Designing an antibody against an archaeal DUF86 protein

How can an antibody grip a surface covered in charges that water already solvates well? This site on an archaeal DUF86 domain-containing protein is largely helical, with many acidic side chains, several arginines and little exposed hydrophobic surface.

The target sequence is: MDEKEKISRKLRNMKRYVDFLRSRRSITSEELEENYELRSAIERNFQLAIESALDIGEIIISAKGFEKPEDYRSVILILGKHQIIPADFAERFARAAGLRNILVHMYEDVDVDRLYDYLQNNLEDLSEFARFIARYLEKVK

The starting antibody variable domains are: VH: QVQLVQSGAEVKKPGASVKVSCKASGYTFEGHNMNWVRQAPGQGLEWMGLIYPSDGDTNYAQKLQGRVTMTTDTSTSTAYMELRSLRSDDTAVYYCARFRRTKSENYWGQGTLVTVSS VL: DIQMTQSPSSLSASVGDRVTITCKASQNVNNDLGWYQQKPGKAPKRLIYSASKLTSGVPSRFSGSGSGTEFTLTISNLQPEDFATYYCQQHRNGITTFGQGTKLEIK

Predicted complex (target, then binder):
Amino acid sequence: MDEKEKISRKLRNMKRYVDFLRSRRSITSEELEENYELRSAIERNFQLAIESALDIGEIIISAKGFEKPEDYRSVILILGKHQIIPADFAERFARAAGLRNILVHMYEDVDVDRLYDYLQNNLEDLSEFARFIARYLEKVK
Amino acid sequence: QVQLVQSGAEVKKPGASVKVSCKASGYTFEGHNMNWVRQAPGQGLEWMGLIYPSDGDTNYAQKLQGRVTMTTDTSTSTAYMELRSLRSDDTAVYYCARFRRTKSENYWGQGTLVTVSS
Amino acid sequence: DIQMTQSPSSLSASVGDRVTITCKASQNVNNDLGWYQQKPGKAPKRLIYSASKLTSGVPSRFSGSGSGTEFTLTISNLQPEDFATYYCQQHRNGITTFGQGTKLEIK
């Protein structure tokens, strides 16, 4: 499967995860805290969306021969450094890697306020990343 | 059973730096934010910033940008706040605190008095 | 950034009175508003979270109301231990803002 096809599939999956999250933006922070089923669905869709973005970044880094990232934050910052995505956007979006760490390494007593804030204020960063990658793919021959 | 225990009082001269520690116990340190709040004598509460121990990400109060650094050591469940280029109006009690919006309990350290005098 | 303005800055009242403290936010904070009580030499204690929910162990004579930009703390049947300084607090997007405080003194 070529690089462009792998990335395109992940972009389609990201859209599905982000659409689900967008449909749930009207919840309150109390609902997120108290409704286990809803919280689990939101957590999983966030995790999958962020991981798809990181996977896309790693595919591009490898294919272009860019420097090896040291952590998940570096994956996004390297894309910004090499102008795959705008540098100022990369700085903002790299913070999503921290949210992924919490979502993957879930502890029994975890503060969901950060997740809620991301849902309310930064959800569209995932869509914006996807749009930048789609534009990058149009330029790849 | 949650405890936030801070380092002891300090006396500093203008221009120096201070680093206050906050050791957490009784909860999953990496699962929660850590805030720093200060209070000058006879004055209100002033939020200084927070750090997320899970990834080291920080938000600082705009007026303190460039002078404050917050860090953690997750192996010892300890948060640190460093304030540089101290001025006399930095004299305050400094608190660490864990804030939650939707939970009954917040937790505060005991406070650390930092006195800046010439 | 969000600014929080409390009124009044101080007030005097007698045991048994009802008092009201108001907090205004410069922009919508939904119900993400807390109220704190602080006595001299002690760390603040949270009374109210989510605008209107009592922290465990706080007497029901304390109540909070409001949403959006305007919030009220009401203390009914004042007791001697209620004379303290009160702060409102918002915490959104990893940023916290406190009101300037309201000192409640015994008349």
């Amino acid at each position: 499967m070529d690089e462009k096809e792998k990335i395109s599939r992940k972009l389609r999956n990201m859209k599905r995860y982000v659409d689900f999250l967008r449909s749930r933006r009207s919840i309150t922070s109390e609902e997120l805290e108290e409704n286990y089923e809803l919280r689990s669905a939101i957590e999983r869709n966030f995790q999958l969306a962020i991981e798809s973005a990181l996977d896309i970044g790693e595919i591009i880094i490898s294919a272009k021969g860019f420097e090896k990232p040291e952590d998940y934050r570096s994956v996004i910052l390297i894309l910004g450094k090499h102008q795959i995505i705008p540098a100022d956007f990369a700085e903002r979006f790299a913070r999503a890697a921290g949210l992924r760490n919490i979502l993957v390494h879930m502890y029994e007593d975890v503060d969901v306020d950060r997740l809620y804030d991301y849902l309310q204020n930064n959800l569209e960063d995932l869509s914006e990343f996807a749009r930048f990658i789609a534009r990058y793919l149009e330029k790849v021959k | 059973q949650v405890q936030l225990v801070q380092s002891g009082a300090e006396v500093k001269k203008p221009g120096a730096s201070v680093k206050v520690s906050c050791k957490a116990s009784g909860y999953t340190f990496e699962g929660h934010n850590m805030n720093w709040v200060r209070q000058a004598p006879g004055q209100g509460l002033e939020w200084m910033g927070l750090i997320y121990p899970s990834d080291g990400d920080t938000n600082y109060a705009q007026k303190l940008q460039g002078r404050v650094t917050m860090t953690t050591d997750t192996s010892t469940s300890t948060a640190y706040m460093e304030l540089r280029s101290l001025r006399s109006d930095d004299t305050a009690v400094y608190y660490c605190a864990r804030f939650r919006r939707t939970k009954s309990e917040n937790y505060w350290g005991q406070g650390t008095l930092v006195t800046v005098s010439s | 950034d969000i600014q929080m303005t409390q009124s009044p800055s101080s007030l005097s009242a007698s045991v048994g009175d009802r008092v009201t403290i108001t907090c205004k936010a410069s922009q919508n904070v939904n119900n993400d508003l807390g109220w704190y009580q602080q006595k001299p030499g002690k760390a603040p204690k949270r009374l109210i979270y989510s605008a209107s929910k009592l922290t465990s162990g706080v007497p029901s004579r304390f109540s909070g109301s409001g949403s959006g930009t305007e919030f009220t703390l009401t203390i009914s049947n004042l007791q001697p231990e209620d004379f303290a300084t009160y702060y409102c607090q918002q915490h959104r997007n990893g940023i916290t803002t406190f009101g300037q405080g309201t000192k409640l003194e015994i008349k």

All structures and outcomes here are computed predictions, not measurements. Numbering runs sequentially along each chain. Antibody residues are marked heavy-chain or light-chain; unmarked residues are the target's. Each round modifies the best design so far and is compared with it.

Problem: In round 1, what does heavy-chain Ser54→Ala + Arg101→Lys do?

Solution: The pair is predicted to be beneficial and is carried forward. In CDR-H2, heavy-chain Ala54 rests against Ile102, which serine only grazed. In CDR-H3, heavy-chain Lys101 keeps arginine's salt bridge to Asp117 and its own backbone hydrogen bond to Asp113, loses another bond to Asp113, and adds packing against Tyr116. Either new nonpolar contact could help.

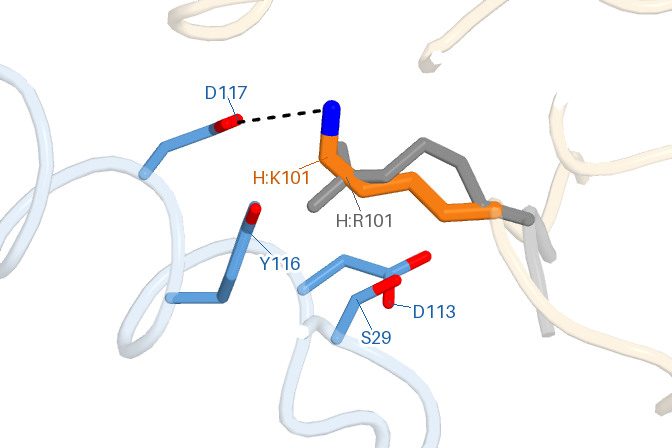
Heavy-chain Arg101→Lys is shown near Asp113, Tyr116 and Asp117, with the old side chain gray, the new one orange and target residues blue. In every panel, a dashed line is a polar contact in that particular model; the description keeps to bonds found in a majority of the models.

Problem: How does heavy-chain Asn59→Glu + Lys101→Trp + light-chain Gly94→Ser fare in round 2?

Solution: The calculation strongly disfavors it, and no reliable binding arrangement emerges. Heavy-chain Asn59 had hydrogen-bonded to Arg95, while light-chain Gly94 in CDR-L3 only brushed Asp117. Tryptophan cannot reproduce lysine's salt bridge to Asp117, a plausible but unisolated cause.

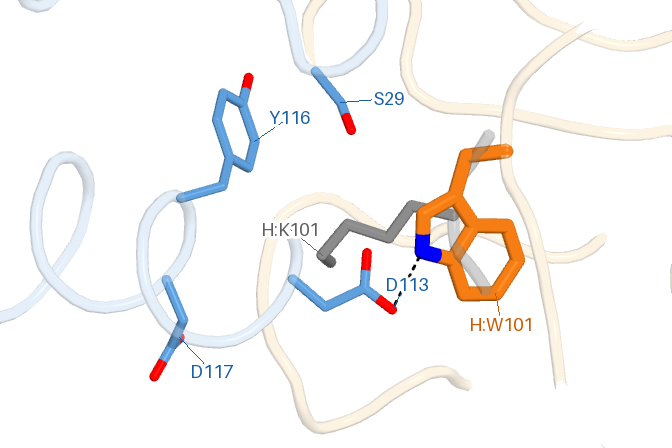
Heavy-chain Lys101→Trp is shown with Asp113, Tyr116 and Asp117.

Problem: Round 3 tries heavy-chain Thr102→Gln + light-chain Thr96→Lys. What follows?

Solution: Predicted affinity falls sharply. Heavy-chain Gln102 keeps threonine's hydrogen bond to Glu33 but loses its packing against Ser29 and Glu30. The antibody shifts, giving up heavy-chain contacts with Tyr107, Asp109 and Arg73 while forming others with Asp113 and Asp117. Light-chain position 96 has no stable contact before or after, so its role is unclear.

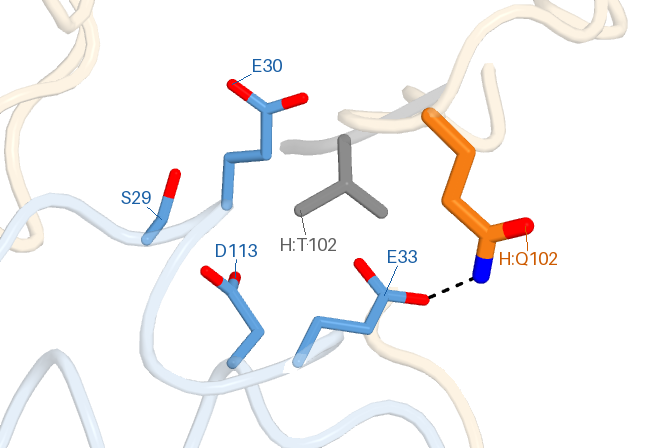
Heavy-chain Thr102→Gln is shown with Ser29, Glu30 and Glu33.

Problem: What comes of heavy-chain Asp55→Glu + Asp57→Asn in round 4?

Solution: This design is inferior by the score. Both CDR-H2 aspartates had paired with Arg73 and Arg114, and heavy-chain Asp57 also with Arg95. Heavy-chain Glu55 adds packing but retains only the Arg114 bridge, and neutral heavy-chain Asn57 merely leans on Arg95. Lost charge pairing probably outweighs the packing.

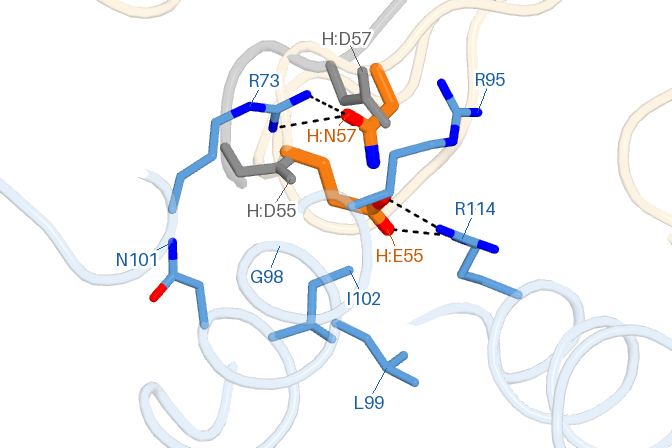
Heavy-chain Asp55→Glu + Asp57→Asn is shown with Arg73, Arg95 and Arg114.

Problem: Round 5 makes heavy-chain Gly31→Asp + Asn33→Asp. How does the design respond?

Solution: The pair is predicted to be strongly deleterious. In CDR-H1, the backbone hydrogen bond from heavy-chain Gly31 to Asp111 disappears. The new aspartates sit near Asp109 and Asp111, which heavy-chain Asn33 had only skimmed. Repulsion between like charges is the likely explanation.

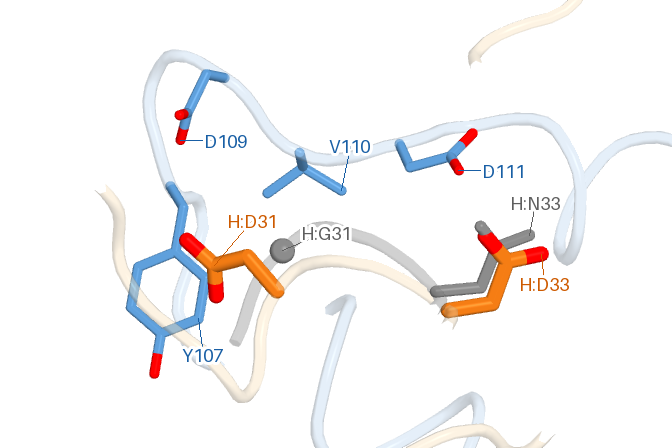
Heavy-chain Gly31→Asp + Asn33→Asp is shown with Asp109 and Asp111.

Problem: What is the effect of heavy-chain Gly31→Arg + Thr102→Gln + light-chain Asn93→Ile in round 6?

Solution: Predicted affinity rises, and all three mutations are carried forward. The antibody shifts, and heavy-chain Arg31 trades glycine's backbone bond for a salt bridge to Asp109 and packing against Met106. Heavy-chain Gln102 hydrogen-bonds to Ser29 instead of Glu33 and still packs against both and Glu30. Light-chain Ile93 gives up asparagine's bond to Asp117, lies against Gln120 and bonds to Asn121 through its backbone.

Positive charge plausibly suits the spot where aspartate met a like charge, though credit cannot be divided. The same glutamine appeared in round 3, so its company evidently matters.

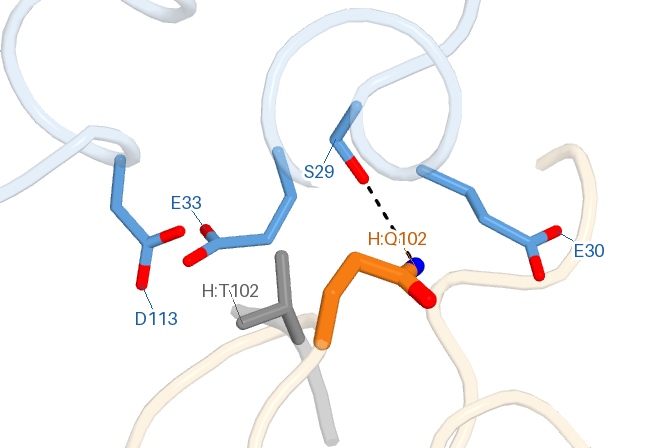
Heavy-chain Thr102→Gln is shown beside Ser29, Glu30 and Glu33.

Problem: Where does heavy-chain Tyr52→Ile + light-chain Ile93→Val lead in round 7?

Solution: The result is far inferior by the score. The antibody repositions, and neither smaller residue holds a lasting contact. Heavy-chain Tyr52 had packed against Arg114, and light-chain Ile93 had engaged Gln120 and Asn121. Aromatic rings pair well with arginine, so losing this ring may matter.

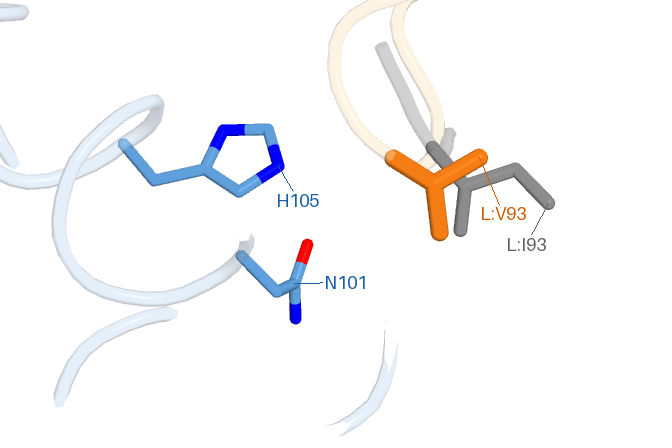
Light-chain Ile93→Val is shown with Asn101 and His105, the earlier binder superimposed on the new pose.

Problem: In round 8, what does heavy-chain Tyr52→Trp + light-chain Arg92→Leu + Ile93→Ser do?

Solution: The set is predicted to be neutral and is not kept. Heavy-chain Trp52 preserves the Arg114 contact and extends to Asp111 and Asp113. Light-chain Ser93 keeps the backbone bond to Asn121 but loses Gln120, while light-chain position 92 stays peripheral. Gains and losses may cancel.

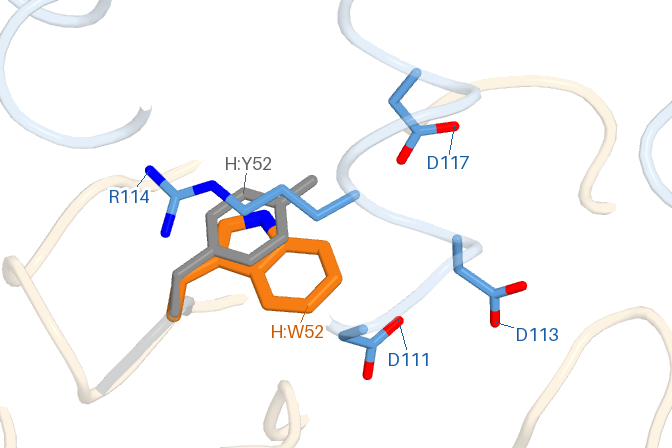
Heavy-chain Tyr52→Trp is shown with Asp111, Asp113 and Arg114.

Problem: How does heavy-chain Asn33→His + Lys101→Asn fare in round 9?

Solution: The calculation disfavors it. The antibody shifts, and heavy-chain His33 meets Asp113 and Arg114, where asparagine only grazed Asp111. Heavy-chain Asn101, short and neutral, loses lysine's bonds to Asp113 and Asp117, which probably costs more than histidine adds.

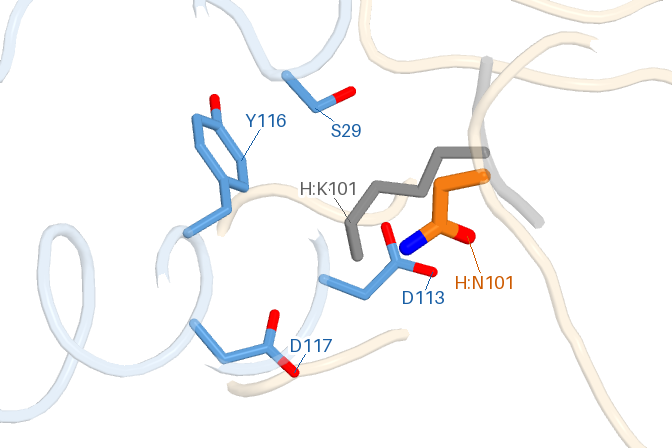
Heavy-chain Lys101→Asn is shown with Ser29, Asp113 and Asp117.

Problem: Round 10 tries heavy-chain Arg100→Asp + light-chain Asn31→Tyr. What happens?

Solution: Predicted affinity falls. Heavy-chain Arg100 had bridged Glu33 and Asp113; aspartate holds neither, as expected from reversing the charge. In CDR-L1, light-chain Tyr31 exchanges a hydrogen bond to Glu30 for packing against Thr28. The antibody also moves, and light-chain Lys53 loses its bridge to Glu34.

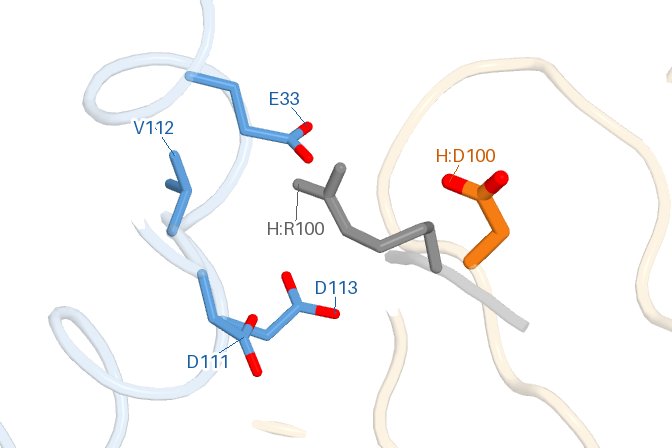
Heavy-chain Arg100→Asp is shown with Glu33 and Asp113.

Problem: What does light-chain Asn30→Ala + His91→Tyr bring in round 11?

Solution: The pair is superior by the score and is carried forward. In CDR-L3, light-chain Tyr91 reaches Ser29, where histidine had no persistent contact. Light-chain Ala30 largely releases Thr28, which light-chain Asn31 takes up, and heavy-chain Lys101 regains Tyr116. A closer fit around Thr28 and Ser29 may explain the gain.

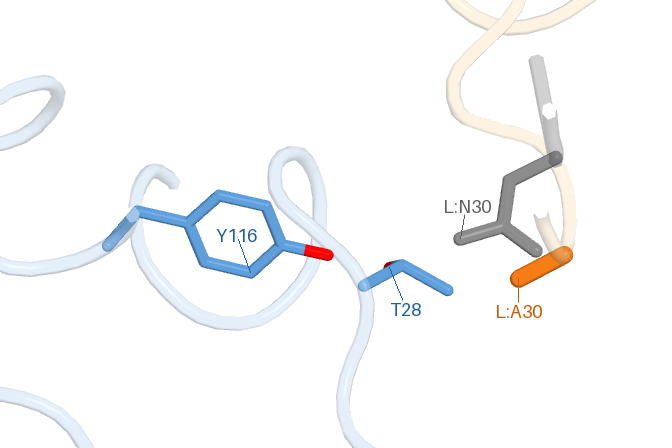
Light-chain Asn30→Ala is shown with Thr28 and Tyr116.

Problem: What comes of heavy-chain Asp55→Tyr + Gln102→Arg in round 12?

Solution: It is predicted to be strongly deleterious, and the complex cannot be modelled with confidence. Tyrosine removes the charge that paired with Arg114. Arginine might seem suited to Glu30 and Glu33, but could crowd the place where glutamine bonded to Ser29. Either could be responsible.

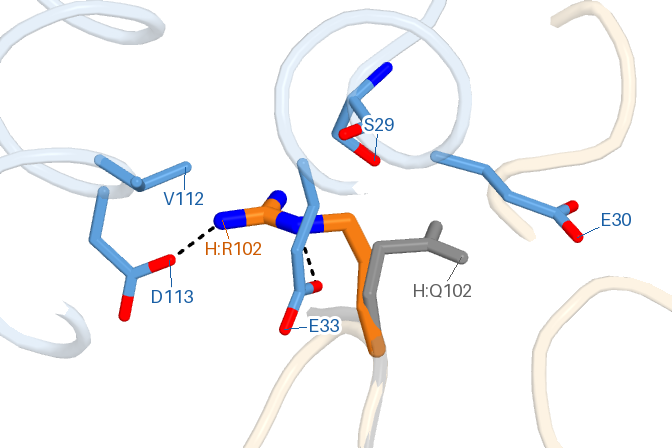
Heavy-chain Gln102→Arg is shown with Ser29, Glu30 and Glu33.

Problem: Round 13 makes heavy-chain Arg100→Tyr + Lys103→Leu. How does the design respond?

Solution: The variant is inferior by the score. Both original CDR-H3 residues formed salt bridges to Glu33, and the arginine also to Asp113. Tyrosine only brushes Asp113 and leucine finds no steady partner, suggesting that uncharged bulk is a poor substitute here.

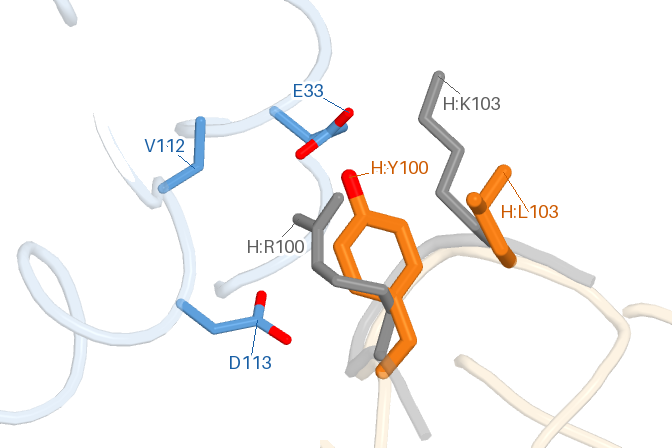
Heavy-chain Arg100→Tyr + Lys103→Leu is shown with Glu33 and Asp113.

Problem: What is the effect of heavy-chain Asp55→Tyr + light-chain Arg92→Asn in round 14?

Solution: The calculation strongly disfavors it and yields no dependable complex. Light-chain Arg92, peripheral in round 8, had come to hydrogen-bond with Tyr116 and the backbones of Arg25 and Ile27, a span asparagine probably cannot cover. Heavy-chain Tyr55 again removes the acid facing Arg114. Its recurrence is suspicious, but it is not tested alone.

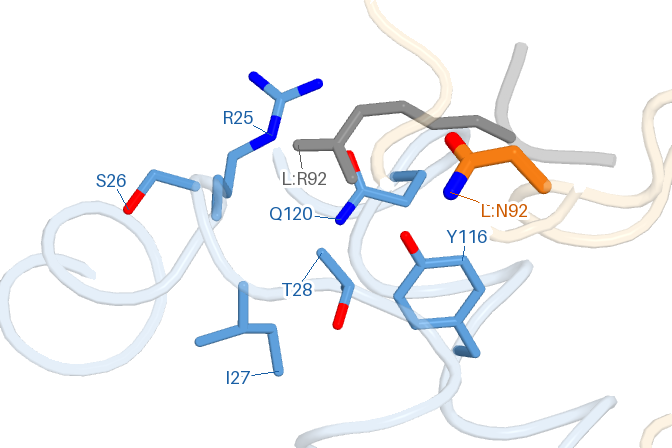
Light-chain Arg92→Asn is shown with Arg25, Ile27 and Tyr116, the variant superimposed on the earlier design's pose.

Problem: In round 15, what does heavy-chain Arg100→Met + Gln102→Glu do?

Solution: Predicted affinity falls steeply. Methionine loses arginine's bridges to Glu33 and Asp113. Heavy-chain Glu102 keeps glutamine's contacts and adds a bond to the Glu30 backbone, but brings negative charge close to that acid. Lost attraction and added repulsion probably compound.

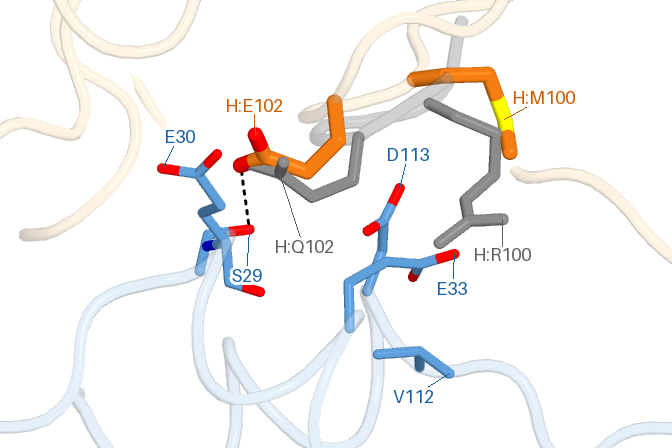
Heavy-chain Arg100→Met + Gln102→Glu is shown with Glu30, Glu33 and Asp113.

Problem: How does heavy-chain Gln102→Glu + light-chain Gly94→Ala fare in round 16?

Solution: The pair is predicted to be deleterious, though less so than round 15. Glutamate again keeps glutamine's contacts and bonds to the Glu30 backbone. Light-chain Ala94 retains glycine's backbone bond to Asn121 and touches Asp117, while its neighbors lose packing against Asp117 and Gln120. The contacts give no clear cause, though added negative charge may contribute.

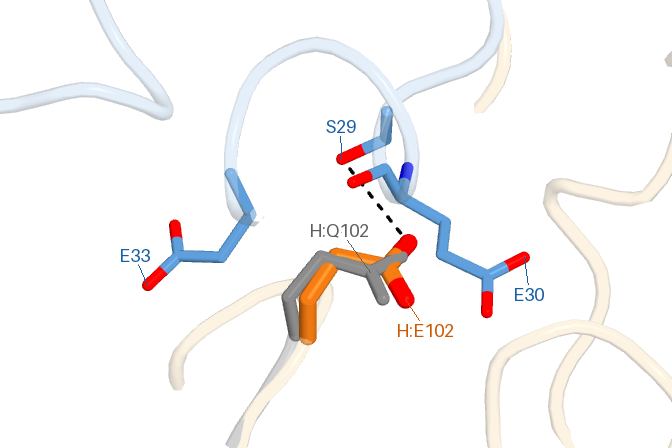
Heavy-chain Gln102→Glu is shown beside Ser29, Glu30 and Glu33.

The best design overall comes from round 11. It is far superior to the start by the score, with a confidently predicted interface, and carries heavy-chain Gly31→Arg + Ser54→Ala + Arg101→Lys + Thr102→Gln and light-chain Asn30→Ala + His91→Tyr + Asn93→Ile.

Its sequences are: VH: QVQLVQSGAEVKKPGASVKVSCKASGYTFERHNMNWVRQAPGQGLEWMGLIYPADGDTNYAQKLQGRVTMTTDTSTSTAYMELRSLRSDDTAVYYCARFRKQKSENYWGQGTLVTVSS VL: DIQMTQSPSSLSASVGDRVTITCKASQNVANDLGWYQQKPGKAPKRLIYSASKLTSGVPSRFSGSGSGTEFTLTISNLQPEDFATYYCQQYRIGITTFGQGTKLEIK

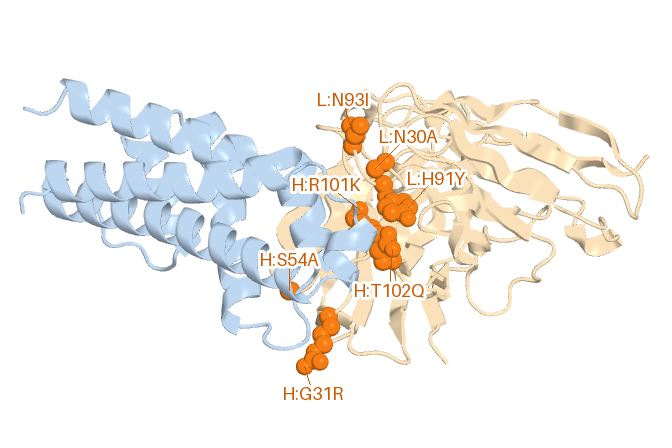
The final complex is shown with the target pale blue, the binder pale orange and side chains that differ from the start as orange spheres.

The predictions favor matching charge patch by patch. Basic residues suit heavy-chain position 31 opposite Asp109, position 100 between Glu33 and Asp113, position 101 by Asp117 and position 103 by Glu33, as well as light-chain position 53 by Glu30 and Glu34. Aspartates suit heavy-chain positions 55 and 57, facing Arg114 and Arg95, alongside an aromatic ring at position 52.

Around Ser29, the calculations favor neutral heavy-chain Gln102 and light-chain Tyr91, with light-chain Arg92 reaching the nearby loop. They argue against adding acids to CDR-H1 or CDR-H3 and against replacing salt-bridging residues with uncharged ones. Because every round combines mutations, these preferences remain inferences.